# Mutating a minibinder against PurS

The target was the phosphoribosylformylglycinamidine synthase subunit PurS, from Nitrososphaerota.

Target sequence: MGRYLVVVTIENKEQVGDPEGETIKKDLIFRSGYSNVESVRSAKCYNIIINTETENEAEKEVTRLCDELRIYNPIVSNCSIGPITKLSK

Starting binder sequence: SSEEEEARLVARTRAQVEAVAESPDSDERKLRKMRALLSSLRAAGVYSPEAVQVKILIGRNMSDVQARLVAARAQ

In silico complex, binder last:
Amino acid sequence: MGRYLVVVTIENKEQVGDPEGETIKKDLIFRSGYSNVESVRSAKCYNIIINTETENEAEKEVTRLCDELRIYNPIVSNCSIGPITKLSK
Amino acid sequence: SSEEEEARLVARTRAQVEAVAESPDSDERKLRKMRALLSSLRAAGVYSPEAVQVKILIGRNMSDVQARLVAARAQ
């Protein structure tokens, strides 16, 4: 049994828009003089620690719970899994 | 003082954003009100860290409302 940190990232699909990201770009980044930033996208990150026999099982189990428990709305958002890190005891 | 006036404006704007988010308004109306609050705060020319954080808060609330609107229209 291993202990795995699985990073889950949820962000809006491109066509949905991202006012939070646009506000960070306009009102913080550009205001501070970083004019070479092309885009900012906001996302929610869930850091999930799960106990499974293998890394592959951790990935599959987290993928299943994300989809089945509707922790994101697939109509408006993308959910990506990774990286996965084996934790020490 | 000018710092006190800015602080009062920023605090009031934060309260207004939260009130709009919790209101019984339609999501379309919420989005319009949040856009107006953001525009007003930008026009005030306030740049303190607290003011920037309220602008980001408005953007975050607008993202939430916009996602709900897109989801509702997809039905």
């Amino acid at each position: 049994m291993g202990r795995y940190l699985v990073v889950v990232t949820i962000e809006n699909k491109e066509q949905v828009g991202d006012p939070e990201g646009e506000t960070i770009k306009k009102d913080l980044i550009f205001r501070s003089g970083y004019s070479n930033v092309e885009s900012v996208r906001s996302a929610k990150c869930y850091n999930i620690i799960i106990n499974t026999e293998t890394e592959n099982e951790a990935e599959k189990e987290v993928t299943r719970l994300c989809d089945e428990l509707r922790i994101y709305n697939p109509i408006v958002s993308n959910c990506s899994i990774g990286p996965i890190t084996k934790l020490s005891k | 003082s000018s710092e006190e006036e800015e602080a009062r404006l920023v605090a009031r704007t934060r309260a207004q954003v939260e009130a709009v988010a919790e209101s019984p308004d339609s999501d379309e109306r919420k989005l319009r009100k949040m856009r107006a609050l953001l525009s007003s705060l930008r026009a005030a020319g306030v740049y303190s860290p607290e003011a920037v954080q309220v602008k980001i808060l408005i953007g975050r609330n607008m993202s939430d409302v916009q996602a709900r609107l897109v989801a509702a229209r997809a039905q």

All the structures and binding outcomes described here were computed, and none was measured.

## Round 1: Q to L at position 66

The leucine variant came out ahead of the starting design in the prediction and became the incumbent. Q66, on the binder's third helix, had hydrogen-bonded to the backbone of target V16 and rested against P19. Leucine gave up that bond but lay across target V16, G17 and P19, while binder A74 picked up target I75. Covering this largely nonpolar patch was probably worth more than the hydrogen bond.

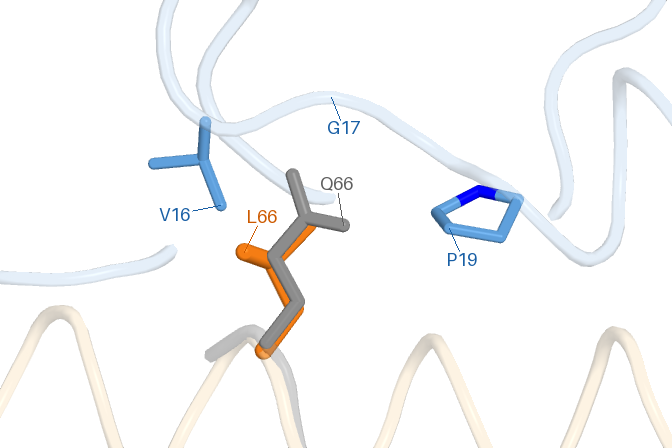
Q to L at binder position 66 beside target V16, G17 and P19, with the old side chain gray, the new one orange and the target's residues blue. Throughout, dashed lines are the polar contacts of just the one model drawn; the text goes by what most predictions agree on, which may be fewer bonds.

## Round 2: A to L at position 71

This mutation was predicted to be very harmful and was dropped. Binder A71, late in the third helix, had only grazed target N73 and V76, whereas leucine reached I75. That looked reasonable chemically, so the contacts did not explain the loss, though room may have been tight.

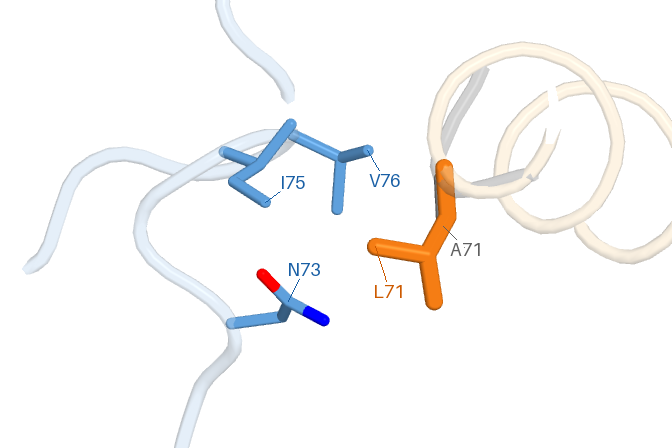
A to L at binder position 71, with target N73, I75 and V76.

## Round 3: R to Y at position 60, L to N at position 66, A to T at position 74

The triple mutant came out far behind in the prediction and was discarded. It could not be placed reliably on the target. The mutations removed the charge behind binder R60's salt bridge to target E20 and put polar groups where L66 and A74 had made nonpolar contacts. Any of these could have mattered.

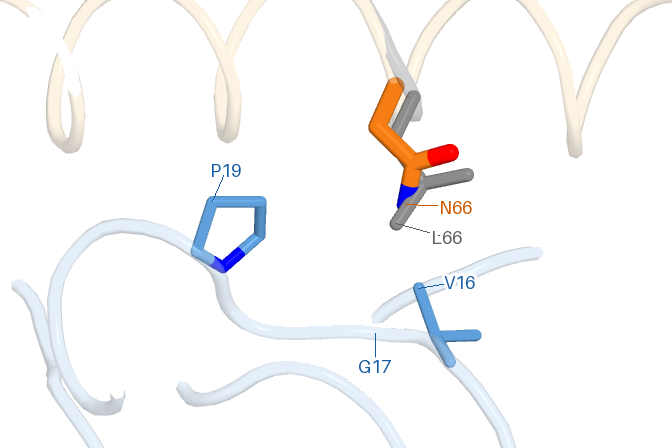
L to N at binder position 66, with target V16, G17 and P19.

## Round 4: A to V at position 67

Valine was predicted to be harmless but no improvement, so the incumbent stayed. It turned the faint contact between binder A67, in the third helix, and target V76 into real packing. The site apparently accepted a little more bulk without rewarding it.

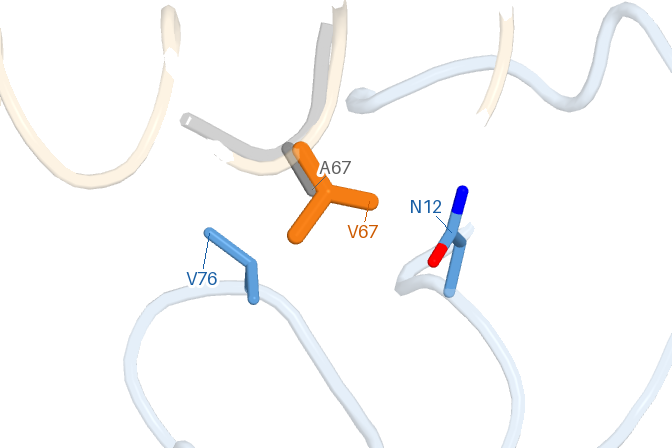
A to V at binder position 67, with target N12 and V76.

## Round 5: E to D at position 6, K to A at position 55, L to M at position 66

This combination was a poorer predicted binder and was not kept. Binder position 6, in the first helix, stayed clear of the target, and A55 still touched target D27 as lysine had. M66 kept target P19 but let go of V16 and G17, and binder R42 stopped leaning on target K26. Thinner coverage at 66 was a plausible cause, though not an isolated one.

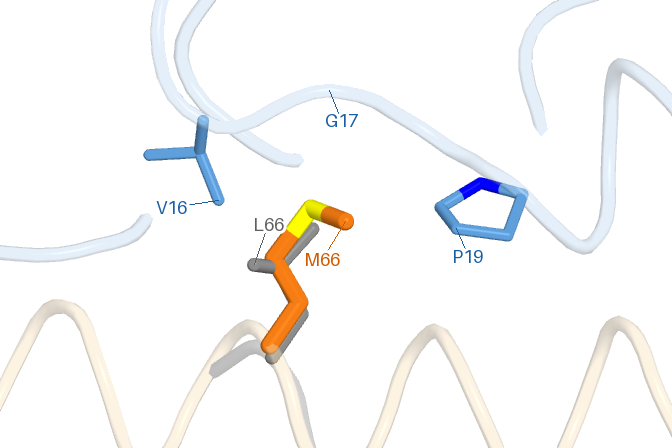
L to M at binder position 66, with target V16, G17 and P19.

## Round 6: L to Q at position 38

Glutamine came out behind in the prediction, and leucine was retained. Binder L38, in the second helix, had only brushed target T23 and D27. Q38 made a hydrogen bond to T23, while binder R42 lost its packing against target K26. The new bond may not have repaid the cost of putting an amide in a partly sheltered spot.

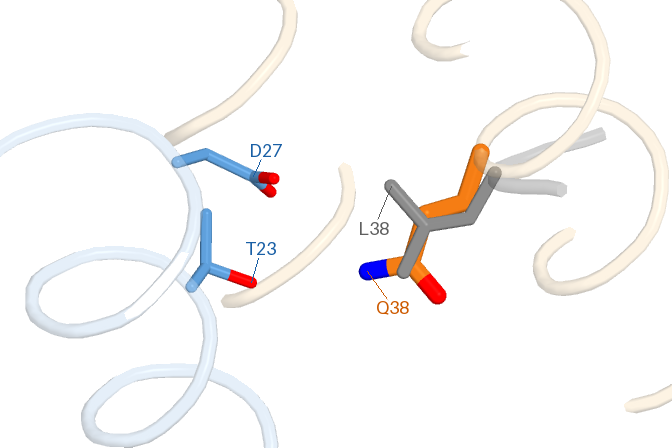
L to Q at binder position 38, with target T23 and D27.

## Round 7: R to L at position 60, M to F at position 62, A to L at position 74

Together these made a much poorer predicted binder and were rejected. The model found no dependable arrangement for the pair. Leucine could not replace binder R60's salt bridge to target E20, and the other mutations added bulk against target P19 and I75. Lost charge pairing and crowding were both possible.

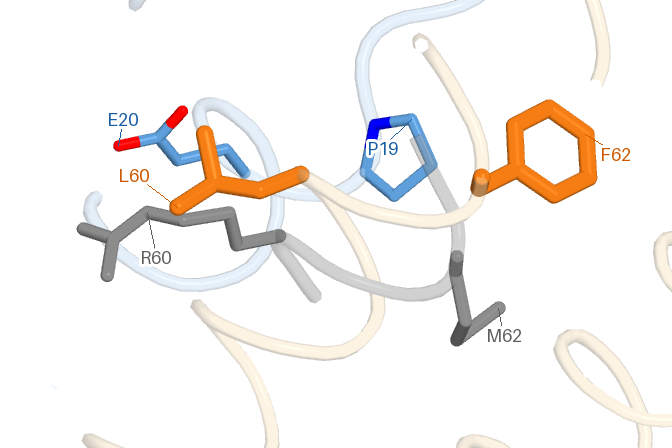
M to F at binder position 62 and R to L at position 60, with target P19 and E20.

## Round 8: S to P at position 63

Proline was predicted to be severely harmful and went no further. Binder S63 had hydrogen-bonded to the backbone of target E20, and the variant had no trustworthy docked structure. Proline lacks both the hydroxyl and a backbone NH, so it probably removed that bond and distorted the third helix as well.

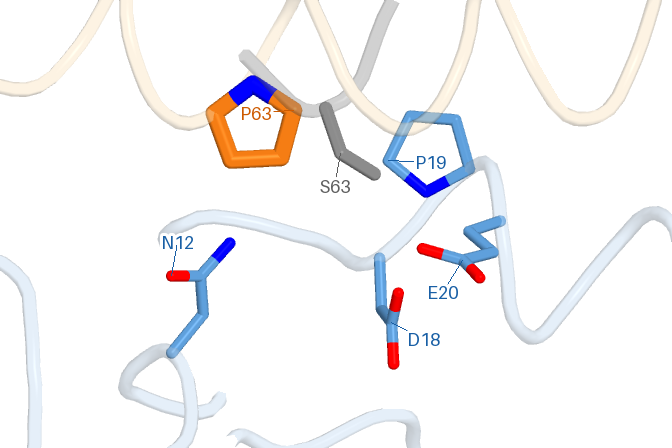
S to P at binder position 63, with target N12, D18, P19 and E20.

## Round 9: R to Q at position 42, Y to F at position 47, G to S at position 59

These mutations left the design far behind in the prediction, and none was kept. Its position on the target became uncertain. Binder R42 had formed a salt bridge with target D27, loop residue Y47 had lain against target R31, and G59 had made a backbone hydrogen bond with target E20. Neutralizing R42 was a natural suspect, but a serine at such close quarters could also have hurt.

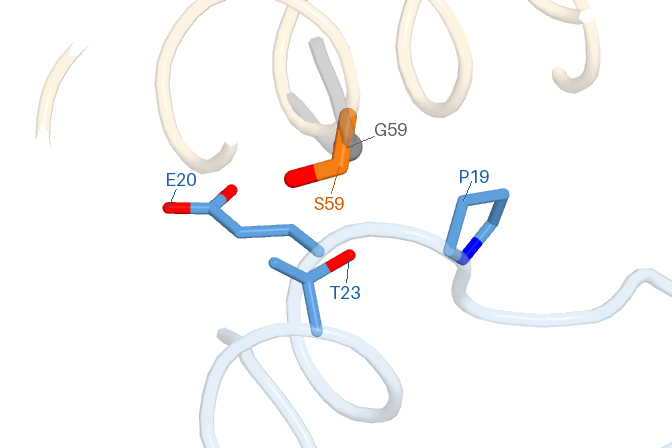
G to S at binder position 59, with target P19, E20 and T23.

## Round 10: K to R at position 55, A to G at position 71

The pair was predicted to be harmful, leaving the incumbent in place. Yet binder R55 added a salt bridge to target D27, S63 gained a hydrogen bond to target D18, and G71 skimmed target N73 and V76 just as alanine had. The contacts gave no reason for the decline. Glycine may have loosened the helix, but it was not tested alone.

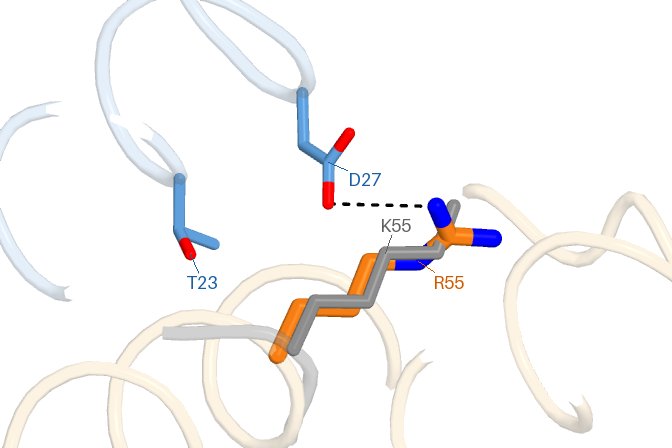
K to R at binder position 55, with target T23 and D27.

## Round 11: T to I at position 13, S to Q at position 40, L to R at position 66

This variant was a far poorer predicted binder and was set aside. No reliable complex emerged. Binder T13 and S40, in the first and second helices, had made no lasting contact with the target. Suspicion therefore fell on R66, which brought a charge to the nonpolar patch around target V16 and P19, although effects on the binder's fold could not be excluded.

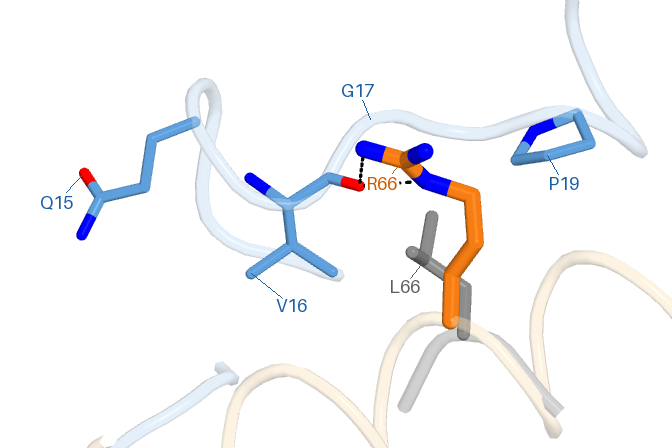
L to R at binder position 66, with target Q15, V16, G17 and P19.

## Round 12: Y to N at position 47

Asparagine came out level with the incumbent in the prediction and was not adopted. From the binder's loop, it still lay against target R31 and added a hydrogen bond to it. In this background, a small polar residue could apparently stand in for the ring.

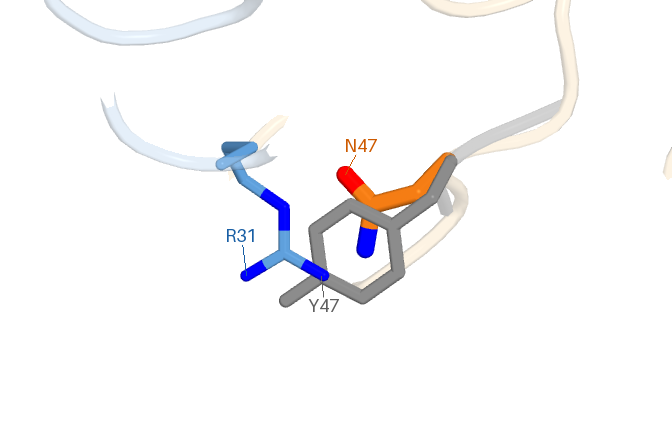
Y to N at binder position 47, with target R31.

## Round 13: L to M at position 38, I to V at position 56, A to V at position 67

The trio was predicted to be very harmful and was abandoned. The contacts hardly explained it: binder M38 settled against target T23, V56 still met I24, and V67 reached V76. Binder K55 even gained a salt bridge to target D27, although R42 lost its packing with target K26. Since V67 alone had been neutral, the likelier causes were the change at 38 or a looser fit from the shorter residue at 56.

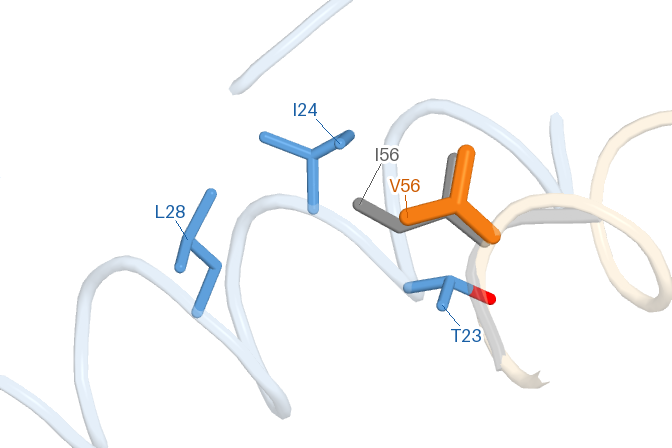
I to V at binder position 56, with target T23, I24 and L28.

## Round 14: R to D at position 60, L to T at position 66, A to Y at position 67

This set fell far behind in the prediction and was dropped. The model could not settle on a binding mode. Binder D60 put a negative charge where arginine had paired with target E20, T66 offered less nonpolar surface, and Y67 brought a large ring near target V76. Their effects could not be separated.

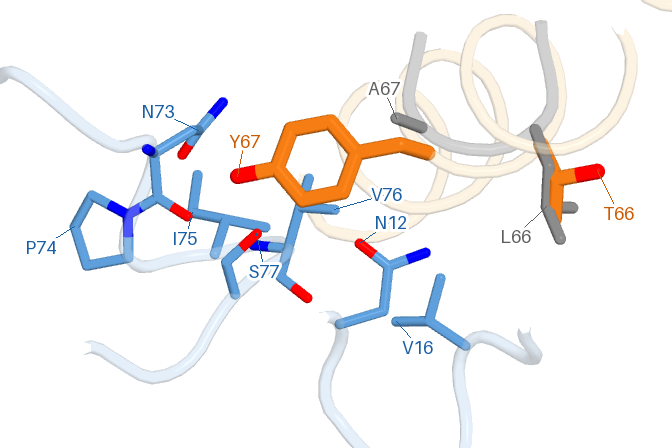
L to T at binder position 66 and A to Y at position 67, laid onto the earlier design's pose, with target N12, V16, N73, P74, I75, V76 and S77.

## Round 15: R to E at position 42

The charge reversal gave a much poorer predicted binder, so arginine stayed. Binder R42, in the second helix, had sat near the like charge of target K26 while forming a salt bridge with D27. Glutamate might have suited K26, but the variant could not be docked with any certainty. Pairing with D27 seemed to matter more than repulsion from K26.

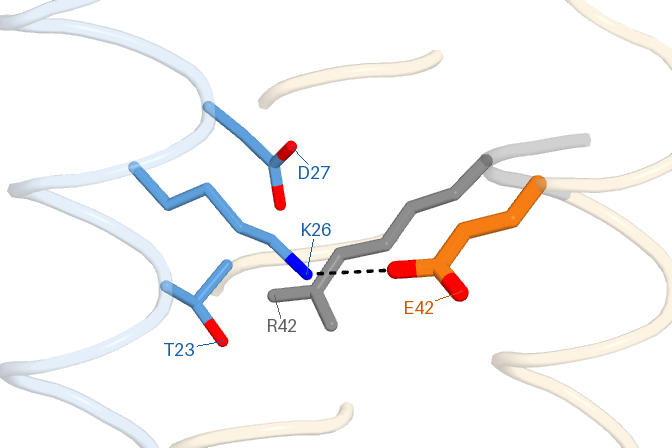
R to E at binder position 42, with target T23, K26 and D27.

## Round 16: K to M at position 55, S to N at position 63

The double mutant came out ahead in the prediction and became the incumbent. Binder M55 still lay against target D27. N63 kept the hydrogen bond to the backbone of target E20 and extended to target D18 and S42, bonding to both and resting on D18. Binder Y47 now touched and hydrogen-bonded to target D27, and A67 met target V76.

The longer amide plausibly suited this polar site, though neither mutation was tested alone. Binder R42 lost its packing against target K26 here too, which made that loss a weak explanation for earlier setbacks.

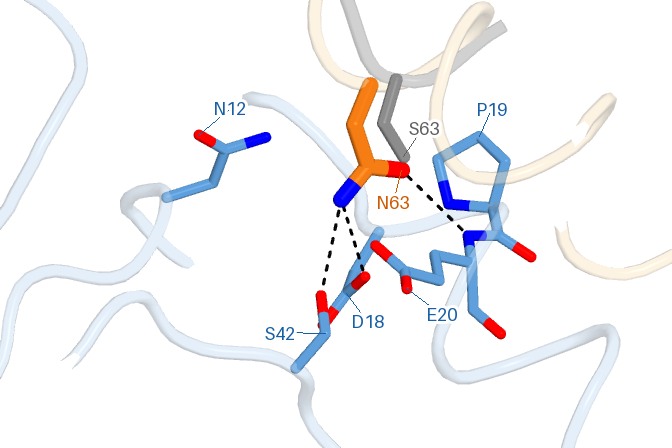
S to N at binder position 63, with target N12, D18, P19, E20 and S42.

## Round 17: V to I at position 20, G to A at position 59, L to I at position 69

These mutations were predicted to be helpful, and all were carried into the new incumbent. Binder positions 20 and 69 had no persistent target contact before or after. A59 traded glycine's backbone hydrogen bond with target E20 for packing against P19, E20 and T23. Its methyl group may have filled a small gap and steadied the helix, but the two isoleucines could have contributed through the fold.

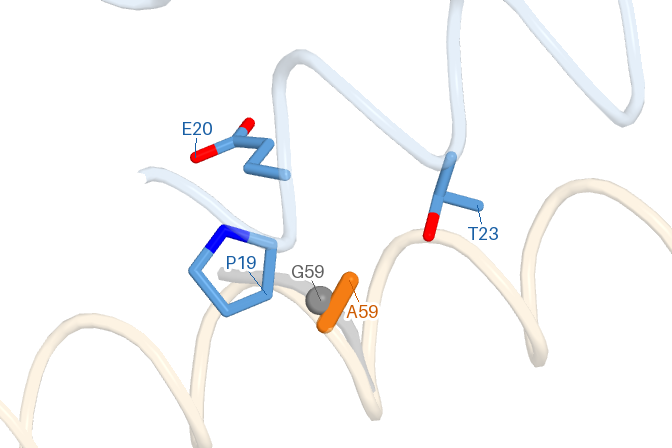
G to A at binder position 59, with target P19, E20 and T23.

## Round 18: M to I at position 55

Isoleucine was a poorer predicted binder than methionine and was not kept. Binder I55 no longer reached target D27 and only grazed T23. Binder L38, R42 and Y47 gained packing against target T23, D27 and L28, respectively, but Y47 lost its hydrogen bond to D27, A59 left target P19, and N63 no longer rested on target D18. Branching close to the backbone may have shifted how the helix sat.

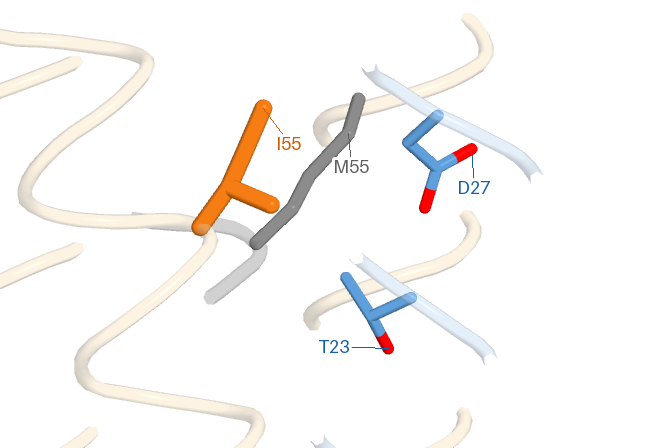
M to I at binder position 55, with target T23 and D27.

## Round 19: Y to N at position 47, V to R at position 70

This pair came out far behind in the prediction, and the incumbent stood. Binder N47 lost target D27 and scarcely reached R31. R70 hydrogen-bonded to the backbone of target Q15 and kept V16 but lost V76, while binder A74 came away from target I75. A charge on this nonpolar patch was a likely cost. However, N47 had been harmless only before Y47 acquired its bond to D27, so either mutation could have been responsible.

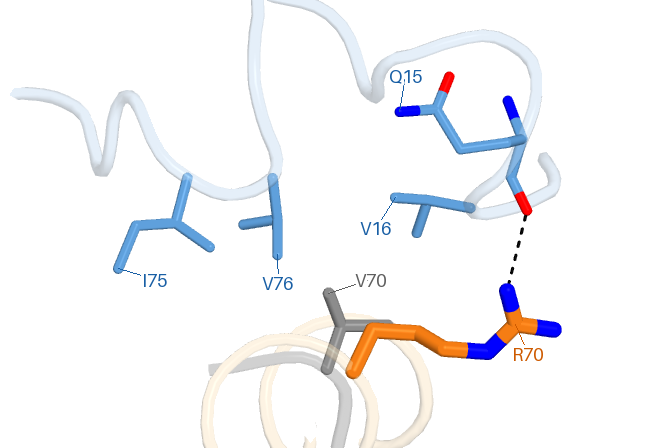
V to R at binder position 70, with target Q15, V16, I75 and V76.

## The final design

The best design was the one from round 17, a far better predicted binder than the start, with a confidently modelled interface. It carried I20, M55, A59, N63, L66 and I69.

Final binder sequence: SSEEEEARLVARTRAQVEAIAESPDSDERKLRKMRALLSSLRAAGVYSPEAVQVMILIARNMNDVLARIVAARAQ

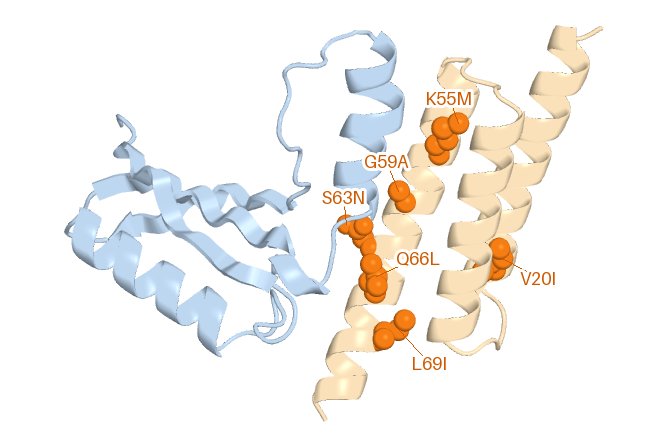
The final complex, with the target pale blue, the binder pale orange and the side chains that differ from the start as orange spheres.

## What this target wants from a binder

The predictions favored nonpolar side chains along the binder's third helix: V52 against target L28, I56 against I24, M62 and L66 against P19, V70 against V16 and V76, and A74 against I75. Of these, only L66 was supported by a single mutation. The best design also had a small alanine at 59, close to target P19, E20 and T23, and an unbranched methionine at 55 beside D27.

The favored polar residues had specific partners. Binder R42 paired with target D27 and R60 with E20, although R60 was only ever replaced alongside other mutations. Binder N63 bonded to target D18, S42 and the E20 backbone, and Y47 spanned target D27 and R31.

The predictions argued against glutamate at binder position 42, proline at 63, leucine at 71, glutamine at 38 and isoleucine at 55. Less directly, they discouraged polar or charged residues at 66 and 70. An added hydrogen bond or salt bridge was no guarantee of better predicted binding.